# A minibinder for a response regulator receiver domain

Let's begin with the surface our binder covers. On this response regulator receiver domain-containing protein from Actinomycetes, a helix and a neighbouring loop form a hydrophobic patch, with acidic residues at one end and arginines at the other.

Here is the target: MCGVIRVLVVDDEPDVRDLIVRWLRRDGHDVLASGSGAGALAAVEQHGMPDVALLDVAMPGMDGITLLTELRRRDPGLAAMFVTALWTPADMNRIRETGADHLAKPFTVTVLGHAVRRLAPGAGQ

And here is the starting binder, 67 residues long: SSFEVEIEIAFANLSSEEKKDFLYFVLFELKRRLRRLKKKGDNSEENREMIEIIKIMIEIVEFLLSQ

Every structure and effect on binding we discuss is a computed best guess, and none is a measurement.

The binder lays its second helix across the patch. Its Phe22 and Phe25 meet the hydrophobic middle, its Glu18 and Asp21 face the target's arginines, and its Arg32, Arg35 and Arg36 face the acidic end. Each trial modifies the best design so far, which we'll call the incumbent.

## 1. F28M+R36V

The binder's Phe28 rests against target Asp15 and Val16, while its Arg36 forms a salt bridge with target Asp12 and a hydrogen bond to the backbone of target Ala58. Carrying F28M+R36V, the binder is predicted to attach about as firmly as before, so the incumbent stays.

Methionine keeps the ring's partners, valine makes no lasting contact, and binder Glu29 loses its salt bridge to target Lys105. Apparently neither original side chain is essential.

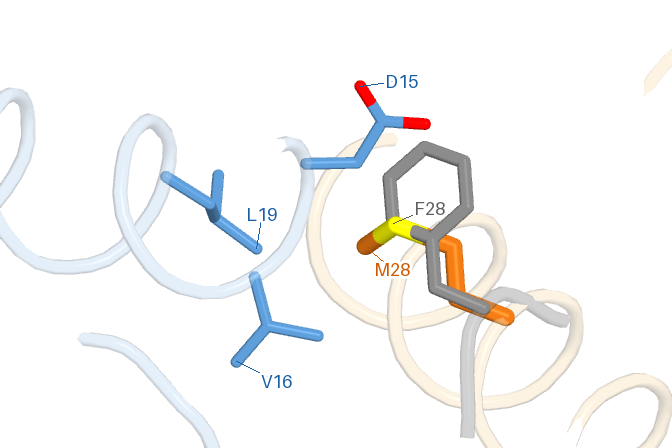
F28M beside target Asp15, Val16 and Leu19, with the old side chain in gray, the new one in orange and target residues in blue. Each close-up shows one of several predicted models, with close polar atoms joined by dashes; the description keeps to bonds found in a majority of the models.

## 2. F25Y+R35D

Binder Phe25 sits between the target's helix (Val16, Leu19, Trp23) and loop (Lys105, Pro106, Phe107). Binder Arg35 pairs with target Glu13. Given F25Y+R35D, the variant is expected to fall far short of the incumbent.

Tyrosine loses touch with target Trp23, and aspartate gives up the salt bridge. Burying a hydroxyl may be costly, and so may placing an acid near acids; we can't separate the two.

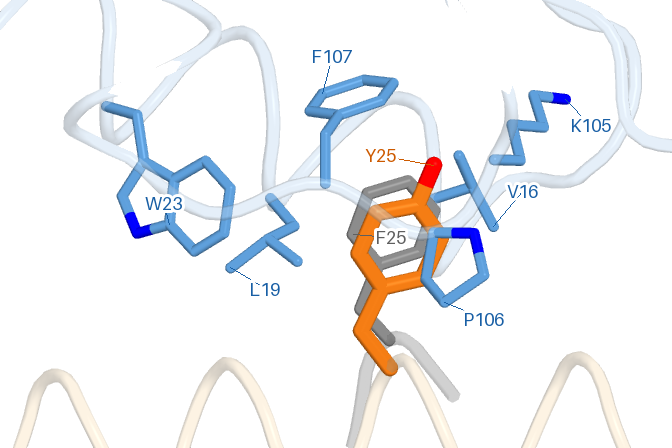
F25Y among target Val16, Leu19, Trp23, Lys105, Pro106 and Phe107.

## 3. E18L+F25A

Here we replace that same central ring along with binder Glu18, which pairs with target Arg26 and touches target Val109. Our predicted summary for E18L+F25A is a large setback.

The variant can't be placed reliably on the target, so we have no contacts to read. Alanine probably leaves the hydrophobic patch unfilled, though losing the glutamate could contribute.

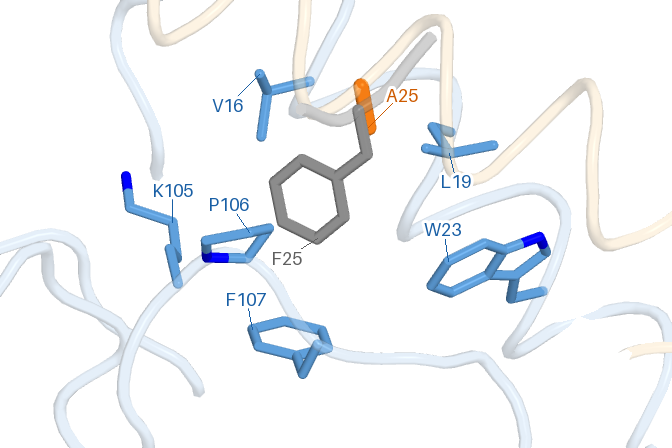
F25A, overlaid on the earlier design's pose, with target Val16, Leu19, Trp23 and Lys105 to Phe107.

## 4. D21E+Y24F

Binder Asp21 touches target Leu19, hydrogen-bonds to target Trp23 and pairs with target Arg22. Binder Tyr24 has no stable contact with the target. With D21E+Y24F, the binder is predicted to grip better, and this becomes our incumbent.

Glutamate keeps the leucine and tryptophan contacts but moves its salt bridge to target Arg26, which binder Glu18 releases. The new Phe24 still has no regular partner. Glutamate's longer reach may suit this basic edge, but either replacement could be responsible.

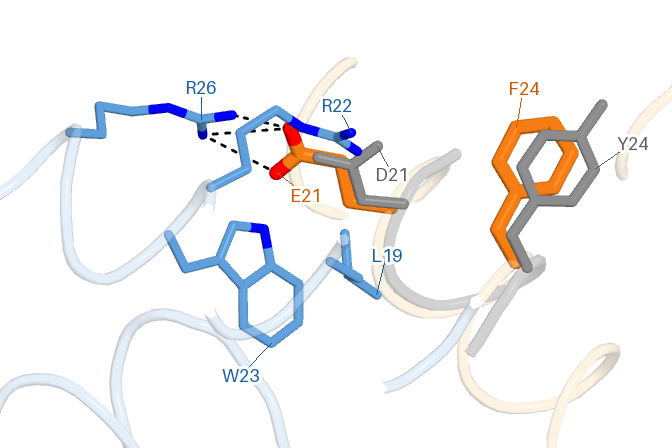
D21E+Y24F with target Leu19, Arg22, Trp23 and Arg26.

## 5. F25I

Now we change only binder Phe25, the ring spanning the target's helix and loop. When F25I is evaluated for binding, the computed call is strongly unfavorable.

Isoleucine no longer reaches target Val16, and binder Glu21 shifts toward target Val109, losing its hydrogen bond to target Trp23. Being hydrophobic seems insufficient here: a short, branched side chain can't fill the space as a flat ring does.

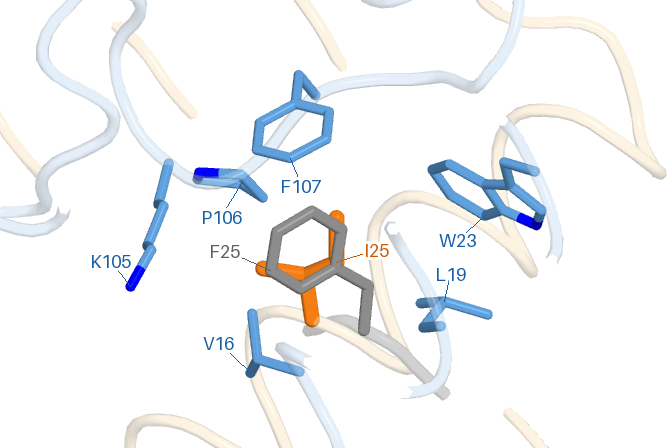
F25I among target Val16, Leu19, Trp23 and Lys105 to Phe107.

## 6. E29F

Binder Glu29 touches target Val16 and pairs with target Lys105, but also lies near the like charge of target Asp11. The E29F variant's modelled interaction loses a great deal of strength against the incumbent.

The ring settles on target Ala85 and Pro106, while binder Arg32 loses its salt bridges to target Asp11, Asp12 and Asp56. Plausibly, so much bulk disrupts this charged corner.

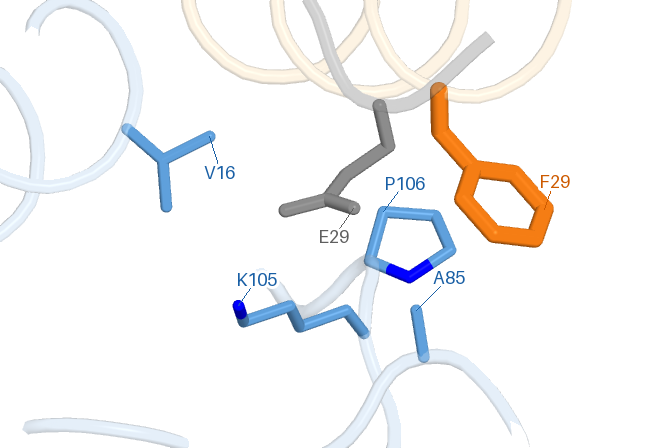
E29F with target Val16, Ala85, Lys105 and Pro106.

## 7. F25M

Back at the hydrophobic middle, flexible methionine takes the place of binder Phe25. Carrying F25M, the binder is expected to attach less firmly.

Methionine keeps target Leu19, Trp23, Pro106 and Phe107 but loses target Val16 and Lys105. The penalty is smaller than isoleucine's, perhaps because an unbranched chain adapts better to the space the ring leaves.

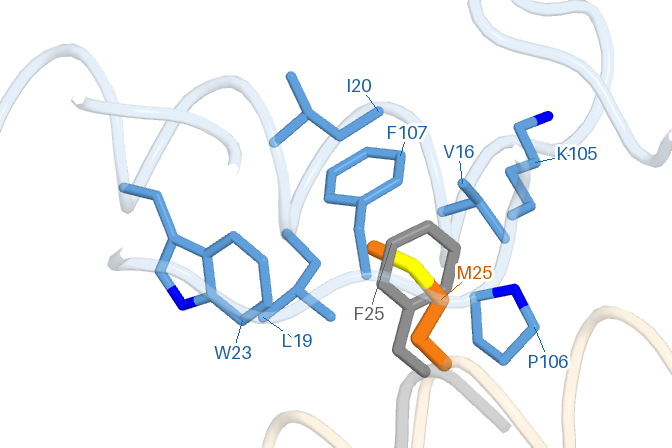
F25M among target Val16, Leu19, Ile20, Trp23 and Lys105 to Phe107.

## 8. E29V

This time valine replaces binder Glu29, the charged partner of target Lys105. Given E29V, the variant is expected to roughly equal the incumbent, which we keep.

Valine lies against target Lys105 and Pro106. Binder Arg32 lets go of target Asp11 and Asp56 and picks up target Glu13. So the charge at binder position 29 looks dispensable, suggesting that phenylalanine's problem there is size or shape.

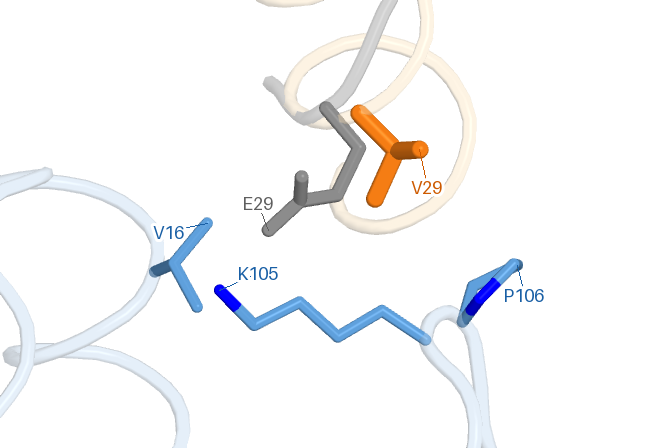
E29V with target Val16, Lys105 and Pro106.

## 9. F22L

Binder Phe22 lies along the target's loop, over Pro106, Phe107 and Thr108. For F22L, the prediction comes down to a large setback.

Leucine holds on to target Thr108 alone. Since nothing else is replaced, we can attribute the loss to this position. Aromatic rings stack well against proline, and that broad face is probably what leucine lacks.

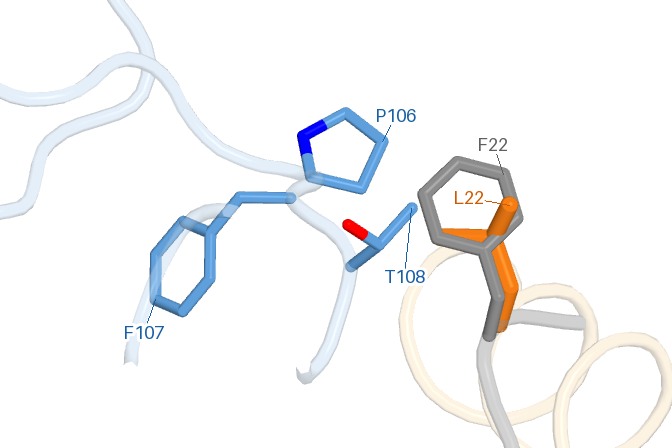
F22L against target Pro106, Phe107 and Thr108.

## 10. L14Y+F28W

Leu14, in a binder loop, touches target Thr108, and binder Phe28 covers target Asp15 and Val16. With L14Y+F28W, the modelled binder grips much worse.

Yet tyrosine adds a hydrogen bond to target Thr110, tryptophan reaches target Leu19, and binder Phe11 now meets target Thr108. The contacts don't explain this result, and they remind us that touching more need not mean fitting better.

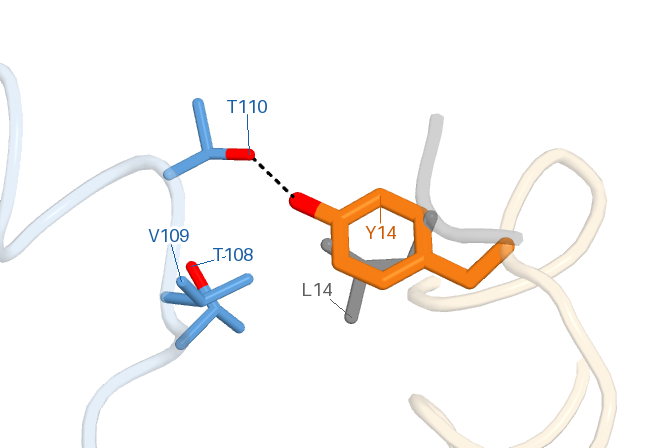
L14Y beside target Thr108, Val109 and Thr110.

## 11. L14M

Let's replace binder Leu14 by itself, where it meets target Thr108. For L14M, the computed call on binding is unfavorable.

Methionine only grazes that threonine. Leucine's compact shape may be what seats this edge of the interface.

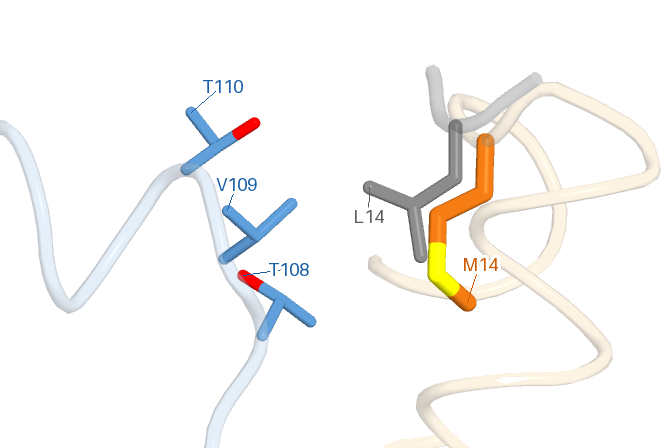
L14M beside target Thr108, Val109 and Thr110.

## 12. F3I

Phe3, in the binder's first helix, has no lasting contact with the target. The F3I variant's interaction is predicted to keep about the strength of the incumbent, and we don't carry it forward.

Isoleucine finds no partner either, which probably explains the tolerance.

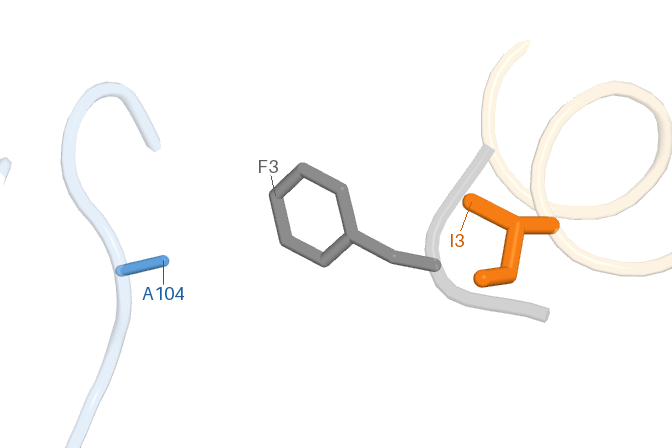
F3I with target Ala104.

## 13. F25A+F28V

Next we shrink binder Phe25, in the hydrophobic middle, together with binder Phe28, over target Asp15 and Val16. Carrying F25A+F28V, the binder is predicted to attach far less firmly.

No trustworthy bound arrangement emerges. The replacement shared with trial 3 is F25A, which makes it our main suspect.

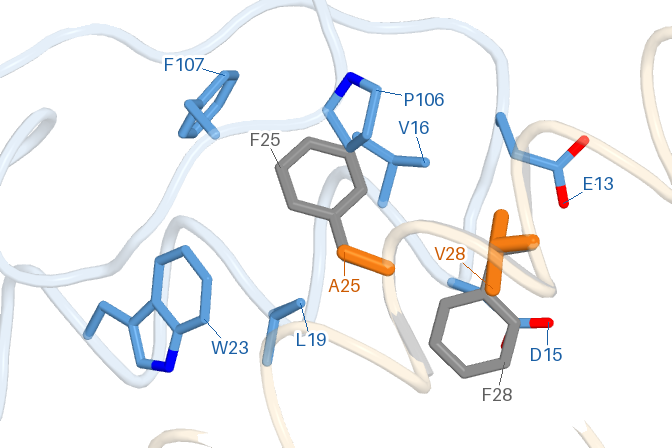
F25A+F28V with target Glu13, Asp15, Val16, Leu19, Trp23, Pro106 and Phe107.

## 14. F28V+R36I

We again replace binder Phe28, now with binder Arg36, the partner of target Asp12 and Ala58. Given F28V+R36I, the variant is expected to surpass the incumbent, and it takes over.

Valine touches target Glu13 and Val16, and binder Phe24 now reaches target Asp15. Isoleucine has no stable target contact. Binder Glu29 loses its salt bridge to target Lys105 but also escapes the repulsion of target Asp11. Smaller side chains may let the helix settle differently. However, trial 1 shows the same glutamate changes without a gain, and neither replacement is tested alone.

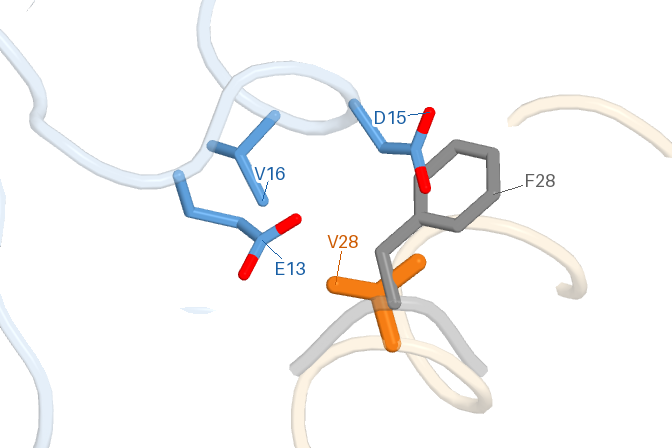
F28V with target Glu13, Asp15 and Val16.

## 15. F11M

Phe11, in the binder's first helix, has no regular partner on the target. Our predicted summary for F11M is an improvement, so it joins the incumbent.

Methionine doesn't engage the target either, so contacts offer no explanation. An effect on the binder's own packing is one possibility.

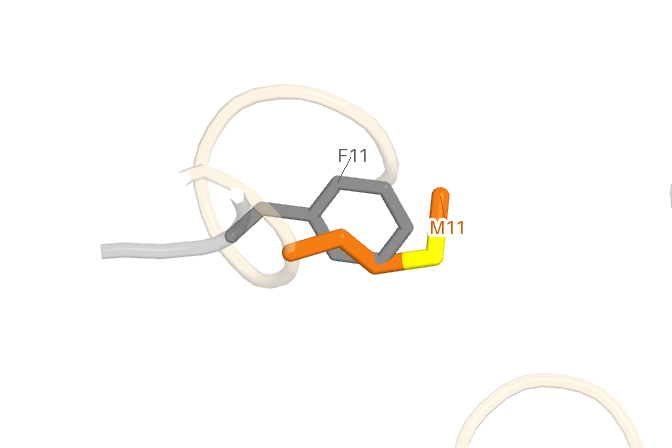
F11M, with no target residue close enough to draw.

## 16. V5E

Binder Val5 is another first-helix residue without a lasting target contact. With V5E, the binder is predicted to grip about the same, and the incumbent stands.

Glutamate stays off the interface. Binder Arg35 loses its salt bridge to target Glu13, hinting that this pairing matters little.

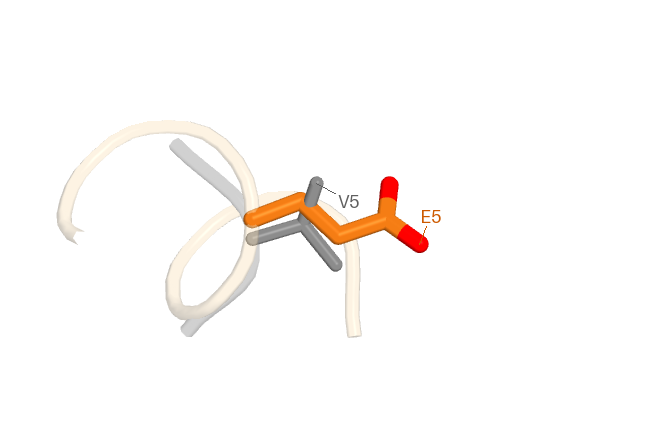
V5E, with no target residue near enough to show.

## 17. E17Q+E29N

Binder Glu17 makes no stable target contact. In the current incumbent, binder Glu29 touches target Pro106 and again pairs with target Lys105. Evaluating E17Q+E29N gives a neutral computed call, so we keep neither replacement.

Glutamine remains unengaged, asparagine just brushes target Ala85, Lys105 and Pro106, and binder Arg32 gains a salt bridge to target Glu13. Once more, the pairing with the lysine seems optional.

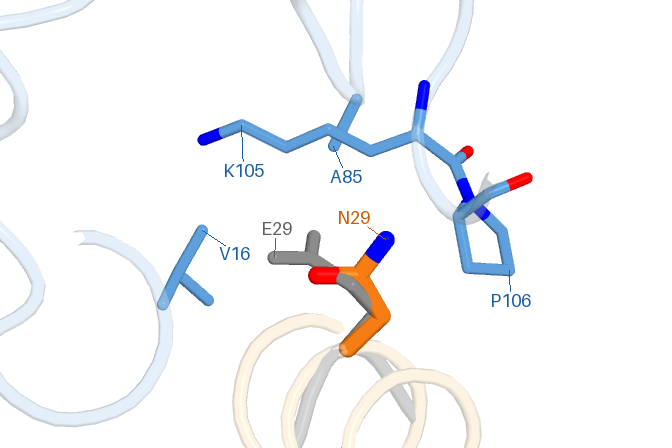
E29N with target Val16, Ala85, Lys105 and Pro106.

## What this target wants

Our best design carries D21E+Y24F, F28V+R36I and F11M. It is predicted to bind far better than the start, with a confidently modelled interface.

Here is its sequence: SSFEVEIEIAMANLSSEEKKEFLFFVLVELKRRLRILKKKGDNSEENREMIEIIKIMIEIVEFLLSQ

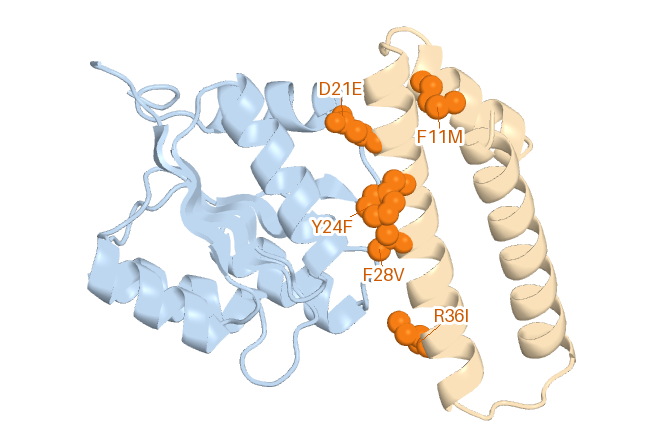
The final complex, with the target in pale blue, the binder in pale orange and side chains that differ from the start as orange spheres.

Above all, the predictions favor phenylalanine at binder positions 22 and 25, one lying along the target's Pro106 to Thr108 and the other spanning its helix and loop. They also favor leucine at binder position 14, against target Thr108.

Around that core, they favor binder Glu21, facing target Arg22, Trp23 and Arg26, together with binder Phe24, and binder Val28 together with Ile36. Remember that this evidence comes in pairs. Methionine at binder position 11 helps, apparently indirectly. Salt bridges at the acidic end look negotiable: in the best design, binder positions 32 and 36 make none.

Finally, the predictions advise against shrinking either central ring, putting a bulky ring at binder position 29, where glutamate, valine and asparagine all serve, or enlarging binder positions 14 and 28 together. On this surface, they favor a well-fitted hydrophobic middle over extra contacts at the rim.